# Mutating an antibody Fv against a DUF2470 protein

The target is a DUF2470 domain-containing protein from a Candidatus Kaiserbacteria bacterium.

Target sequence, possibly a single domain: MEKAVLYKVKPGQWNTWKEWCTEINTTLREEAILTLEEEQVLHELALGFSLGDDQYVIGFMQGECLPANTAHEINQKHRNMREQCLEKIDYAETLYNIQR

Starting heavy (HC) and light (LC) variable domains, each numbered sequentially: VH: EVKLHQSGAELVNPGASVKISCKAPGYDITSFRIEWVKQRPGHGLEWIGEISPSYDTINYNEKFKDKATFTADTSSNTAYMQLSSLTSDDSAVYYCAKSQLEYWGQGTTVTVSS VL: DIELTQSPSSMYASLGERVTITCKASQDIEEYLNWFQQKPGKSPKTLIYHASRLQDGVPSRFSGSGSGQDYSLIISSLEFEDMGIYYCLQLGVYPSTFGGGTKLELK

Predicted complex (target, then binder):
């Protein structure tokens, strides 16, 4: 299955969110990959964009997408950073999915 | 479809222990999380916890941390739940289930004699 | 722990009737909510996972909706085989927790 969530970035939190994403992509990358294997997530990505003065994030996952295991500190910190930096707006509806 | 097979019904004395097994024929138990659930008439369902064998992690419901012990034996492809210091409150049907509780075992009835 | 408040606790309904069962979580569970059916003496059977996704082999008259804290299971046209107890459960926050159940009986 695929799961996509739209977030609005809370005022003043864009740089904090990007710094966390950089940490996931660099110093925490191997740990993040292990959590994706446990969650049976084949592909995870976070996309950012601006509309006017506001910033938005699309969080995307593909796979079985099991719930995160919060016994792992990386998953707790990720949840805490989402709560600090992001406001969930809605889930995206899949209109079509074509893979080669 | 995944079919989980549990060990048979148990009649046990107060203060004893019981060990319930859970197998998934045709699947490697390290490929998913194994959930354990207790069901009593009039008390609904209670999540006991889960074991993730590939990642050596266990999450117990705090209510059951001194009652239940999860193990997995990858060589026999079997997960286990041991219940200790049994009382009449432990008389219930116990289920194992695949990740996200998608597929359930047939249940194991444990009866603690009075 | 997340409390799931399921409504109603029991109901009678006629064949062909639209049935709605609700589940309210005490906090946001990120749509990690399942619905399952249990018939007397049988193991649970999952109907809906991740709030709105139909499990394989489940008839299309079953559907789920909701987000955040508020979720619903809908049976569009009740059939005789749908008698049993329906439960919601959340998997978004440890420990996982269950609703109290809804006993559905045919008139």
């Amino acid at each position: 299955m695929e799961k996509a969530v739209l977030y609005k970035v809370k005022p003043g939190q864009w740089n904090t969110w990007k710094e966390w994403c950089t940490e996931i992509n660099t110093t925490l990358r191997e740990e993040a990959i292990l959590t994706l294997e446990e969650e049976q997530v084949l592909h995870e990505l976070a996309l950012g964009f601006s509309l006017g003065d506001d910033q938005y994030v699309i969080g995307f996952m593909q796979g079985e997408c099991l719930p995160a295991n919060t016994a792992h500190e990386i998953n707790q910190k990720h949840r805490n950073m989402r709560e600090q930096c992001l406001e969930k707006i809605d889930y995206a509806e899949t209109l079509y999915n074509i893979q080669r | 479809e995944v079919k989980l097979h549990q060990s048979g019904a148990e009649l046990v004395n107060p203060g004893a222990s019981v060990k319930i097994s859970c197998k998934a024929p045709g699947y490697d138990i390290t490929s998913f999380r194994i959930e354990w659930v207790k069901q009593r008439p009039g008390h609904g369902l209670e999540w006991i916890g889960e074991i993730s064998p590939s990642y050596d992690t266990i999450n117990y419901n705090e209510k059951f941390k001194d009652k239940a012990t999860f193990t997995a034996d990858t060589s026999s492809n079997t997960a286990y739940m041991q219940l200790s210091s049994l009382t009449s409150d432990d008389s219930a049907v116990y289920y194992c289930a695949k990740s996200q509780l998608e597929y359930w075992g047939q249940g194991t009835t444990v009866t603690v004699s009075s | 722990d997340i409390e799931l408040t399921q409504s109603p606790s029991s109901m009678y309904a006629s064949l062909g009737e639209r049935v709605t069962i609700t589940c309210k979580a005490s906090q946001d569970i990120e749509e990690y909510l399942n619905w399952f059916q249990q018939k007397p003496g049988k193991s649970p059977k999952t109907l809906i996972y991740h709030a709105s996704r139909l499990q394989d082999g489940v008839p299309s008259r079953f559907s789920g909706s909701g987000s955040g804290q508020d979720y619903s299971l809908i049976i569009s046209s009740l059939e005789f085989e749908d008698m049993g107890i329906y439960y919601c459960l959340q998997l978004g926050v440890y420990p996982s927790t269950f609703g109290g159940g809804t006993k559905l009986e045919l008139k």

Nothing here has been measured: every structure and every effect on binding comes from computational prediction.

## Individual loops of the HC and LC

The first step is HC Phe32→Tyr/LC Tyr94→Phe, adding a hydroxyl in HC CDR1 and removing one in LC CDR3. The starting design has no dependable placement on the target, so neither old residue has known contacts. The variant's predicted grip is looser than before. It has no dependable placement either, so contacts cannot explain the drop, and the start remains the working design.

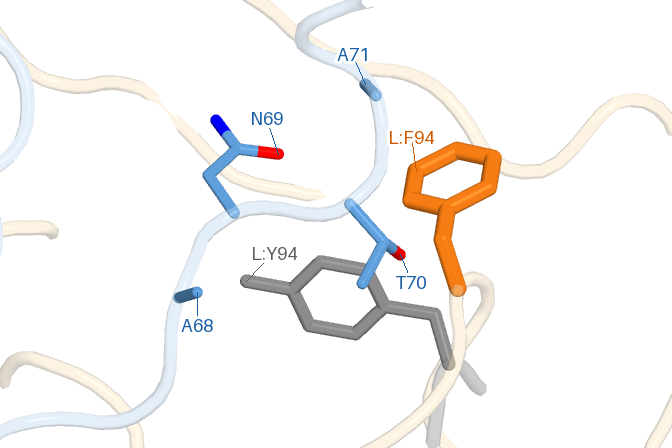
LC Tyr94→Phe near target Ala68, Asn69, Thr70 and Ala71, with the old side chain gray, the new one orange and the target blue. Dashes in these pictures mark polar contacts in a single prediction; the text goes by what most predictions agree on, which may be fewer bonds.

Next is HC Ser54→Lys in CDR2, again with no contacts to assign to the old residue. The binder ends up binding far better in the prediction, and this becomes the working design. HC Lys54 only grazes target Glu37. A positive charge near the acidic Glu37 and Glu38 of that helix may help orient the antibody, though so light a contact hardly explains so large a gain.

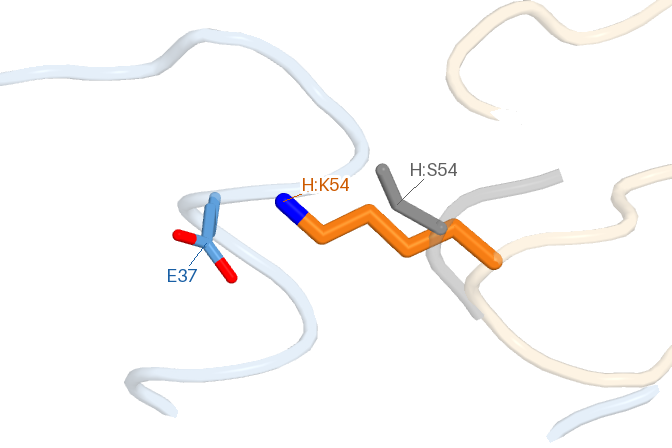
HC Ser54→Lys beside target Glu37.

## Around target Leu66, Pro67 and Asn69

HC Gln100→Gly removes a CDR3 side chain that rests against target Leu66 and Pro67. With it included, the binder is expected to track the working design closely, and the mutation is set aside. The glycine just brushes Leu66, while LC Leu91 now packs on Pro67. HC Tyr55 trades its packing on target Glu37 for Leu34 and loses a hydrogen bond to the Glu38 backbone. The gains and losses may roughly cancel.

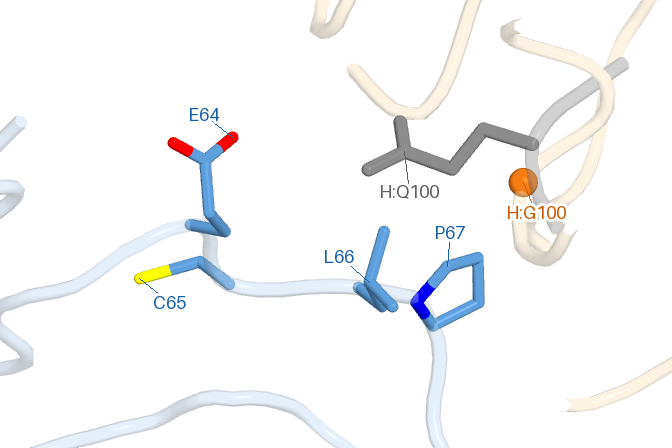
HC Gln100→Gly with target Glu64, Cys65, Leu66 and Pro67.

LC Tyr32→Arg, in CDR1, replaces a ring that also lies against target Leu66 and Pro67. The variant's modelled grip is far looser, and it is dropped. No convincing bound arrangement remains. Leucine and proline offer a nonpolar surface, which probably suits a flat aromatic ring better than a flexible, charged side chain.

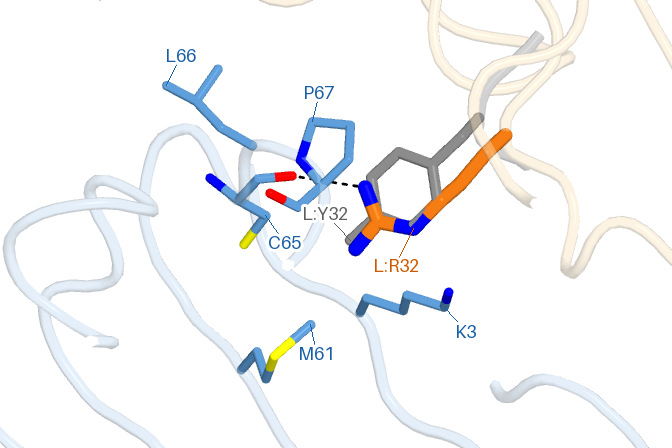
LC Tyr32→Arg with target Lys3, Met61, Cys65, Leu66 and Pro67.

HC Thr57→Ile alters a CDR2 residue that hydrogen-bonds to target Asn69 and packs on Ala71. Here the binder is predicted to bind far worse, so the threonine stays. The isoleucine packs on target Glu38 instead, while HC Arg33, Ser52 and Tyr55 each lose a contact with that glutamate. LC His50 gains a hydrogen bond to target Lys3. Exchanging a hydroxyl for extra bulk seems to cost the Asn69 bond and disturb the neighbors too.

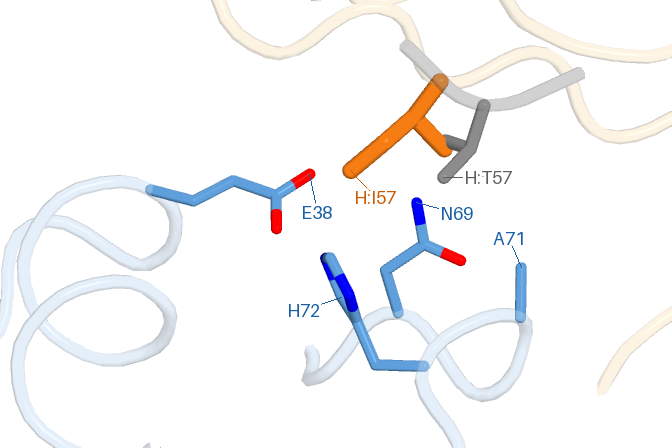
HC Thr57→Ile among target Glu38, Asn69, Ala71 and His72.

HC Gln100→Asp returns to the glutamine resting on target Leu66 and Pro67. With aspartate there, the binder is expected to fall far short of the working design, which is kept. The model no longer settles on a pose. Glycine is tolerated here, so lost packing is an unlikely explanation. More plausibly, a carboxylate is unwelcome against a nonpolar patch with target Glu64 nearby.

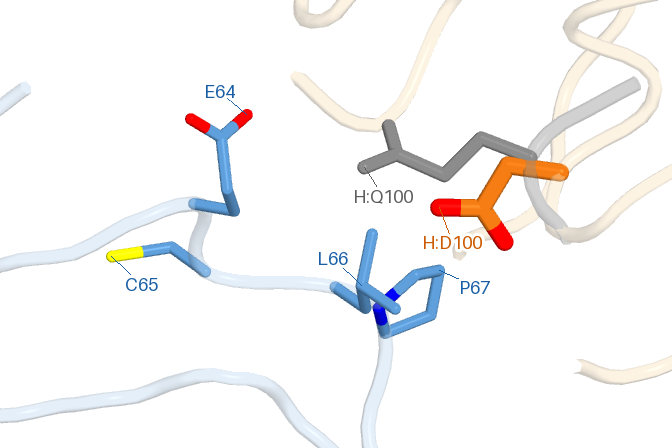
HC Gln100→Asp laid onto the earlier design's pose, with target Glu64, Cys65, Leu66 and Pro67.

HC Asn59→Val/HC Gln100→Gly combines the glycine mutation with a change in CDR2, where the asparagine hydrogen-bonds to target Asn69. The glutamine, as before, lies on Leu66 and Pro67. The predicted grip is tighter, and both mutations enter the working design.

HC Val59 only skims target Ala71, and HC Gly100 only skims Leu66. LC Tyr94 picks up a hydrogen bond to Asn69, LC Leu91 packs on Pro67, and HC Tyr55 loses its bond to the Glu38 backbone. Since glycine alone makes little difference, the gain appears to come from the valine or the pairing, perhaps by freeing Asn69 for the tyrosine.

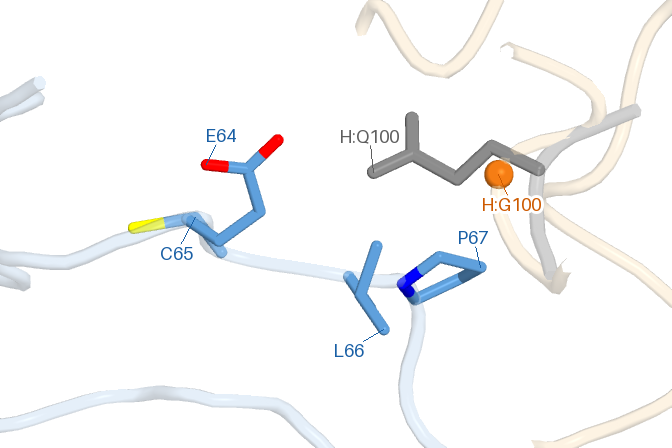
HC Gln100→Gly with target Glu64, Cys65, Leu66 and Pro67.

## The contacts of LC CDR1 and HC CDR2

The next step is LC Glu31→Ile/LC Val93→Asp. The glutamate forms a salt bridge with target Lys88 and both hydrogen-bonds to and packs on Tyr91, while the CDR3 valine has only a glancing contact with target Arg79. The binder ends up binding far worse in the model, and neither mutation is kept.

LC Ile31 packs on target Lys3 and Tyr91, and LC Asp93 forms a salt bridge with Arg79. LC Glu30 swaps its backbone bond to Lys3 for a salt bridge and gains packing on Tyr91. LC His50 leaves Lys3, and HC Tyr55 bonds to target Glu37. Losing the polar contacts of LC Glu31 may outweigh all this, but the two mutations cannot be separated. New salt bridges evidently do not guarantee a better prediction.

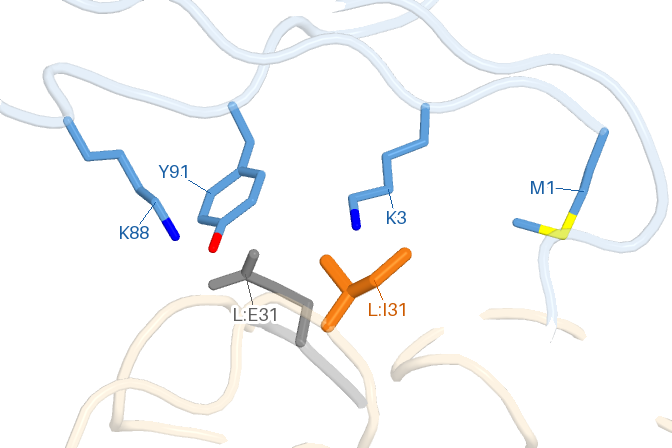
LC Glu31→Ile with target Met1, Lys3, Lys88 and Tyr91.

HC Thr57→Glu revisits the threonine, which now packs on target His72 as well as Ala71 and still bonds to Asn69. As long as the glutamate is included, the binder is predicted to lag far behind the working design, so it is discarded. The variant has no reliable pose. Glutamate is longer and brings negative charge near target Glu38. Taken with the isoleucine result, this suggests a site suited to a small, neutral hydrogen-bonding residue.

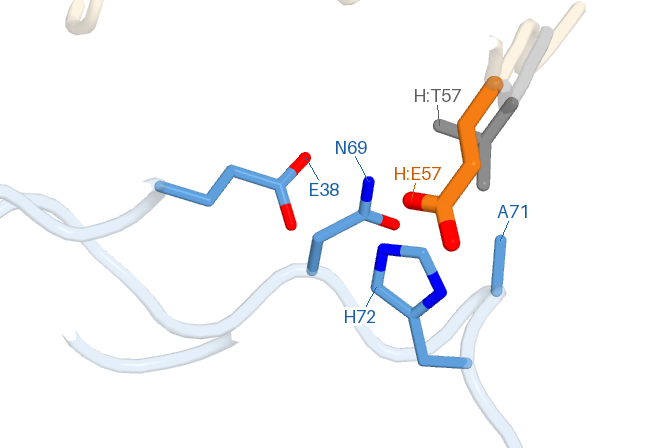
HC Thr57→Glu laid onto the earlier design's pose, with target Glu38, Asn69, Ala71 and His72.

HC Tyr55→Trp/LC Glu31→Gln changes a ring lying on target Glu37 and Glu38, along with the glutamate that engages target Lys88 and Tyr91. The computed grip is far looser, and the working design stands. No clear placement emerges. Tryptophan may crowd the helix, and glutamine keeps glutamate's shape without the charge needed for a salt bridge. Either could be responsible.

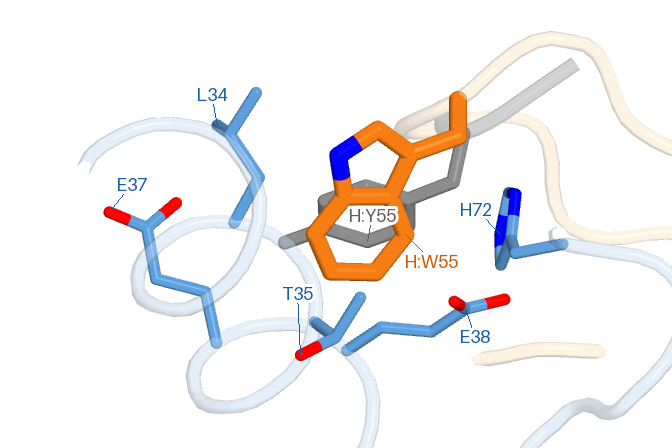
HC Tyr55→Trp laid onto the earlier design's pose, with target Leu34, Thr35, Glu37, Glu38 and His72.

LC Asp28→Trp/LC Glu30→Trp replaces two CDR1 acids. The aspartate pairs with target Lys88, and the glutamate pairs with Arg82 while its backbone bonds to Lys3. Predicted binding ends up far worse, and both acids stay. The model cannot place this variant with confidence. Two bulky, neutral rings probably make poor partners for this positively charged stretch of the target.

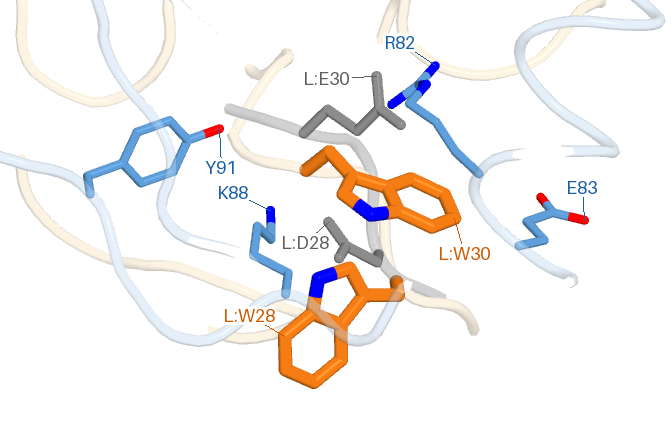
LC Asp28→Trp/LC Glu30→Trp laid onto the earlier design's pose, with target Arg82, Glu83, Lys88 and Tyr91.

## Between target Glu38 and the Leu66 loop

In HC Arg33→Phe/HC Glu50→Tyr, the CDR1 arginine packs on target Glu38 and Asn69 and hydrogen-bonds to the Pro67 backbone. The CDR2 glutamate makes only marginal contact with Asn69. With this pair, the binder is expected to underperform the working design by a wide margin, and it goes no further. There is no trustworthy pose. Phenylalanine lacks arginine's hydrogen-bond donors and its charge near Glu38, though the added tyrosine could also be at fault.

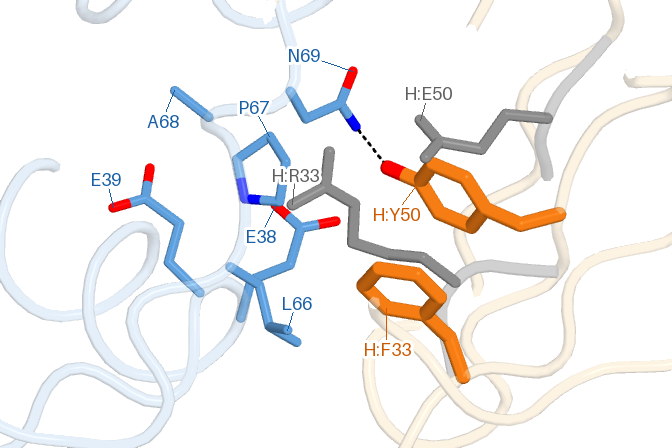
HC Arg33→Phe/HC Glu50→Tyr with target Glu38, Glu39, Leu66, Pro67, Ala68 and Asn69.

HC Arg33→Tyr/HC Thr57→Val changes the same arginine together with the threonine that contacts target Asn69, Ala71 and His72. The variant's predicted grip is far looser, so it too is left behind. Again no pose is well supported. Valine matches threonine's shape but lacks its hydroxyl, and tyrosine lacks arginine's charge. Both losses fit the earlier steps, although this pair isolates neither.

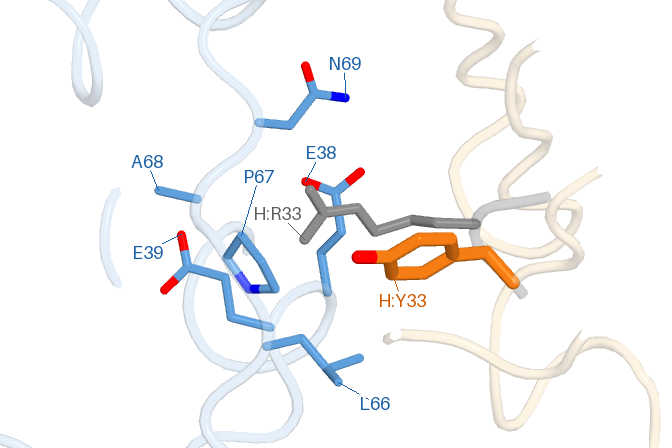
HC Arg33→Tyr with target Glu38, Glu39, Leu66, Pro67, Ala68 and Asn69.

HC Ser99→Met/HC Leu101→Pro changes CDR3 on either side of HC Gly100. The serine just reaches target Leu66, and the leucine has no consistent target contact. The binder ends up binding far better in the prediction, and this becomes the working design.

HC Met99 packs on target Pro67, which LC Leu91 no longer does, while HC Pro101 still has no consistent contact. The HC Gly100 backbone gains a hydrogen bond to target Gln40, LC Glu31 adds a salt bridge with Lys3, and framework residue LC Tyr49 bonds to Glu64. Methionine may cover the nonpolar patch while proline restrains the loop, but the credit belongs to the pair.

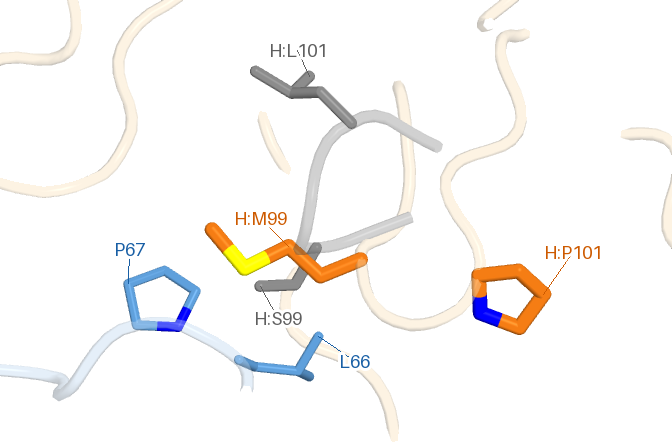
HC Ser99→Met/HC Leu101→Pro beside target Leu66 and Pro67.

HC Ser52→Gln/LC Tyr32→Ile replaces a CDR2 serine that hydrogen-bonds to target Glu38 and the tyrosine covering Leu66 and Pro67. With both included, the binder is predicted to trail the working design by a long way, and neither is adopted.

HC Gln52 packs on Glu38 and bonds to its backbone, while LC Ile32 reaches only Pro67. HC Arg33 gives up packing on Glu38 and Asn69 for a Glu38 backbone bond and packing on Leu66, which HC Met99 now also touches. HC Thr57 loses its Asn69 bond. The longer glutamine may displace its neighbors, or the isoleucine may cover too little surface.

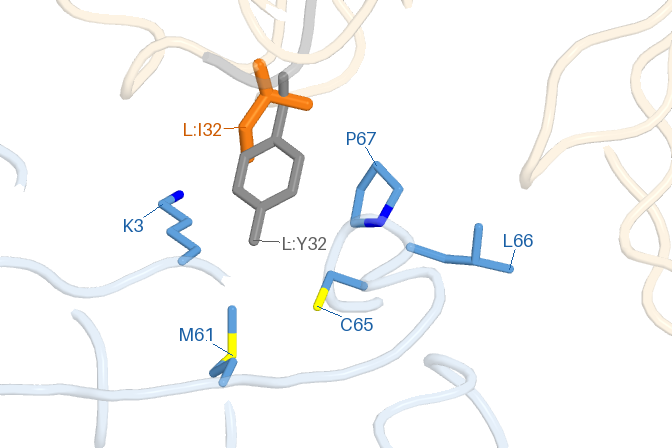
LC Tyr32→Ile with target Lys3, Met61, Cys65, Leu66 and Pro67.

## The whole interface

The best design overall carries HC Ser54→Lys/Asn59→Val/Ser99→Met/Gln100→Gly/Leu101→Pro and an unchanged LC. It is predicted to bind far better than the start, with a confidently modelled interface.

Final sequences: VH: EVKLHQSGAELVNPGASVKISCKAPGYDITSFRIEWVKQRPGHGLEWIGEISPKYDTIVYNEKFKDKATFTADTSSNTAYMQLSSLTSDDSAVYYCAKMGPEYWGQGTTVTVSS VL: DIELTQSPSSMYASLGERVTITCKASQDIEEYLNWFQQKPGKSPKTLIYHASRLQDGVPSRFSGSGSGQDYSLIISSLEFEDMGIYYCLQLGVYPSTFGGGTKLELK

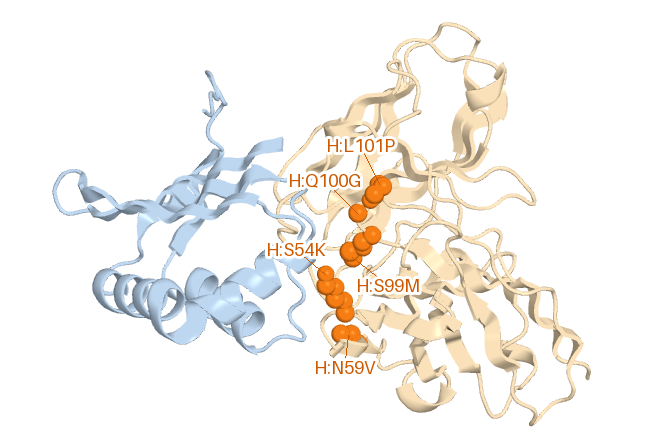
The final complex, with the target pale blue, the binder pale orange and side chains that differ from the start as orange spheres.

The predictions favor nonpolar cover for target Leu66 and Pro67, supplied by an aromatic ring at LC 32 and methionine at HC 99. Beside them they favor glycine at HC 100, whose backbone bonds to target Gln40, followed by proline.

Around target Glu37, Glu38 and Asn69, they favor positive and neutral polar groups: HC Arg33, HC Lys54 and the hydroxyl-bearing HC Ser52, Tyr55 and Thr57. Valine at HC 59 accompanies an LC Tyr94 bond to Asn69. Facing target Lys3, Arg82 and Lys88, they favor keeping the acids LC Asp28, Glu30 and Glu31. LC His50 and Arg53 on target Met1, LC Ser67 on Tyr91, LC Tyr49 on Glu64 and the LC Gly92 backbone on Arg79 add contacts that no mutation tests directly.

The clearest things to avoid are aspartate at HC 100, arginine at LC 32, and isoleucine or glutamate at HC 57. The predictions also disfavor aromatics at HC 33, larger residues at HC 52 or 55, and neutralizing the LC CDR1 acids, though that evidence comes only from paired mutations.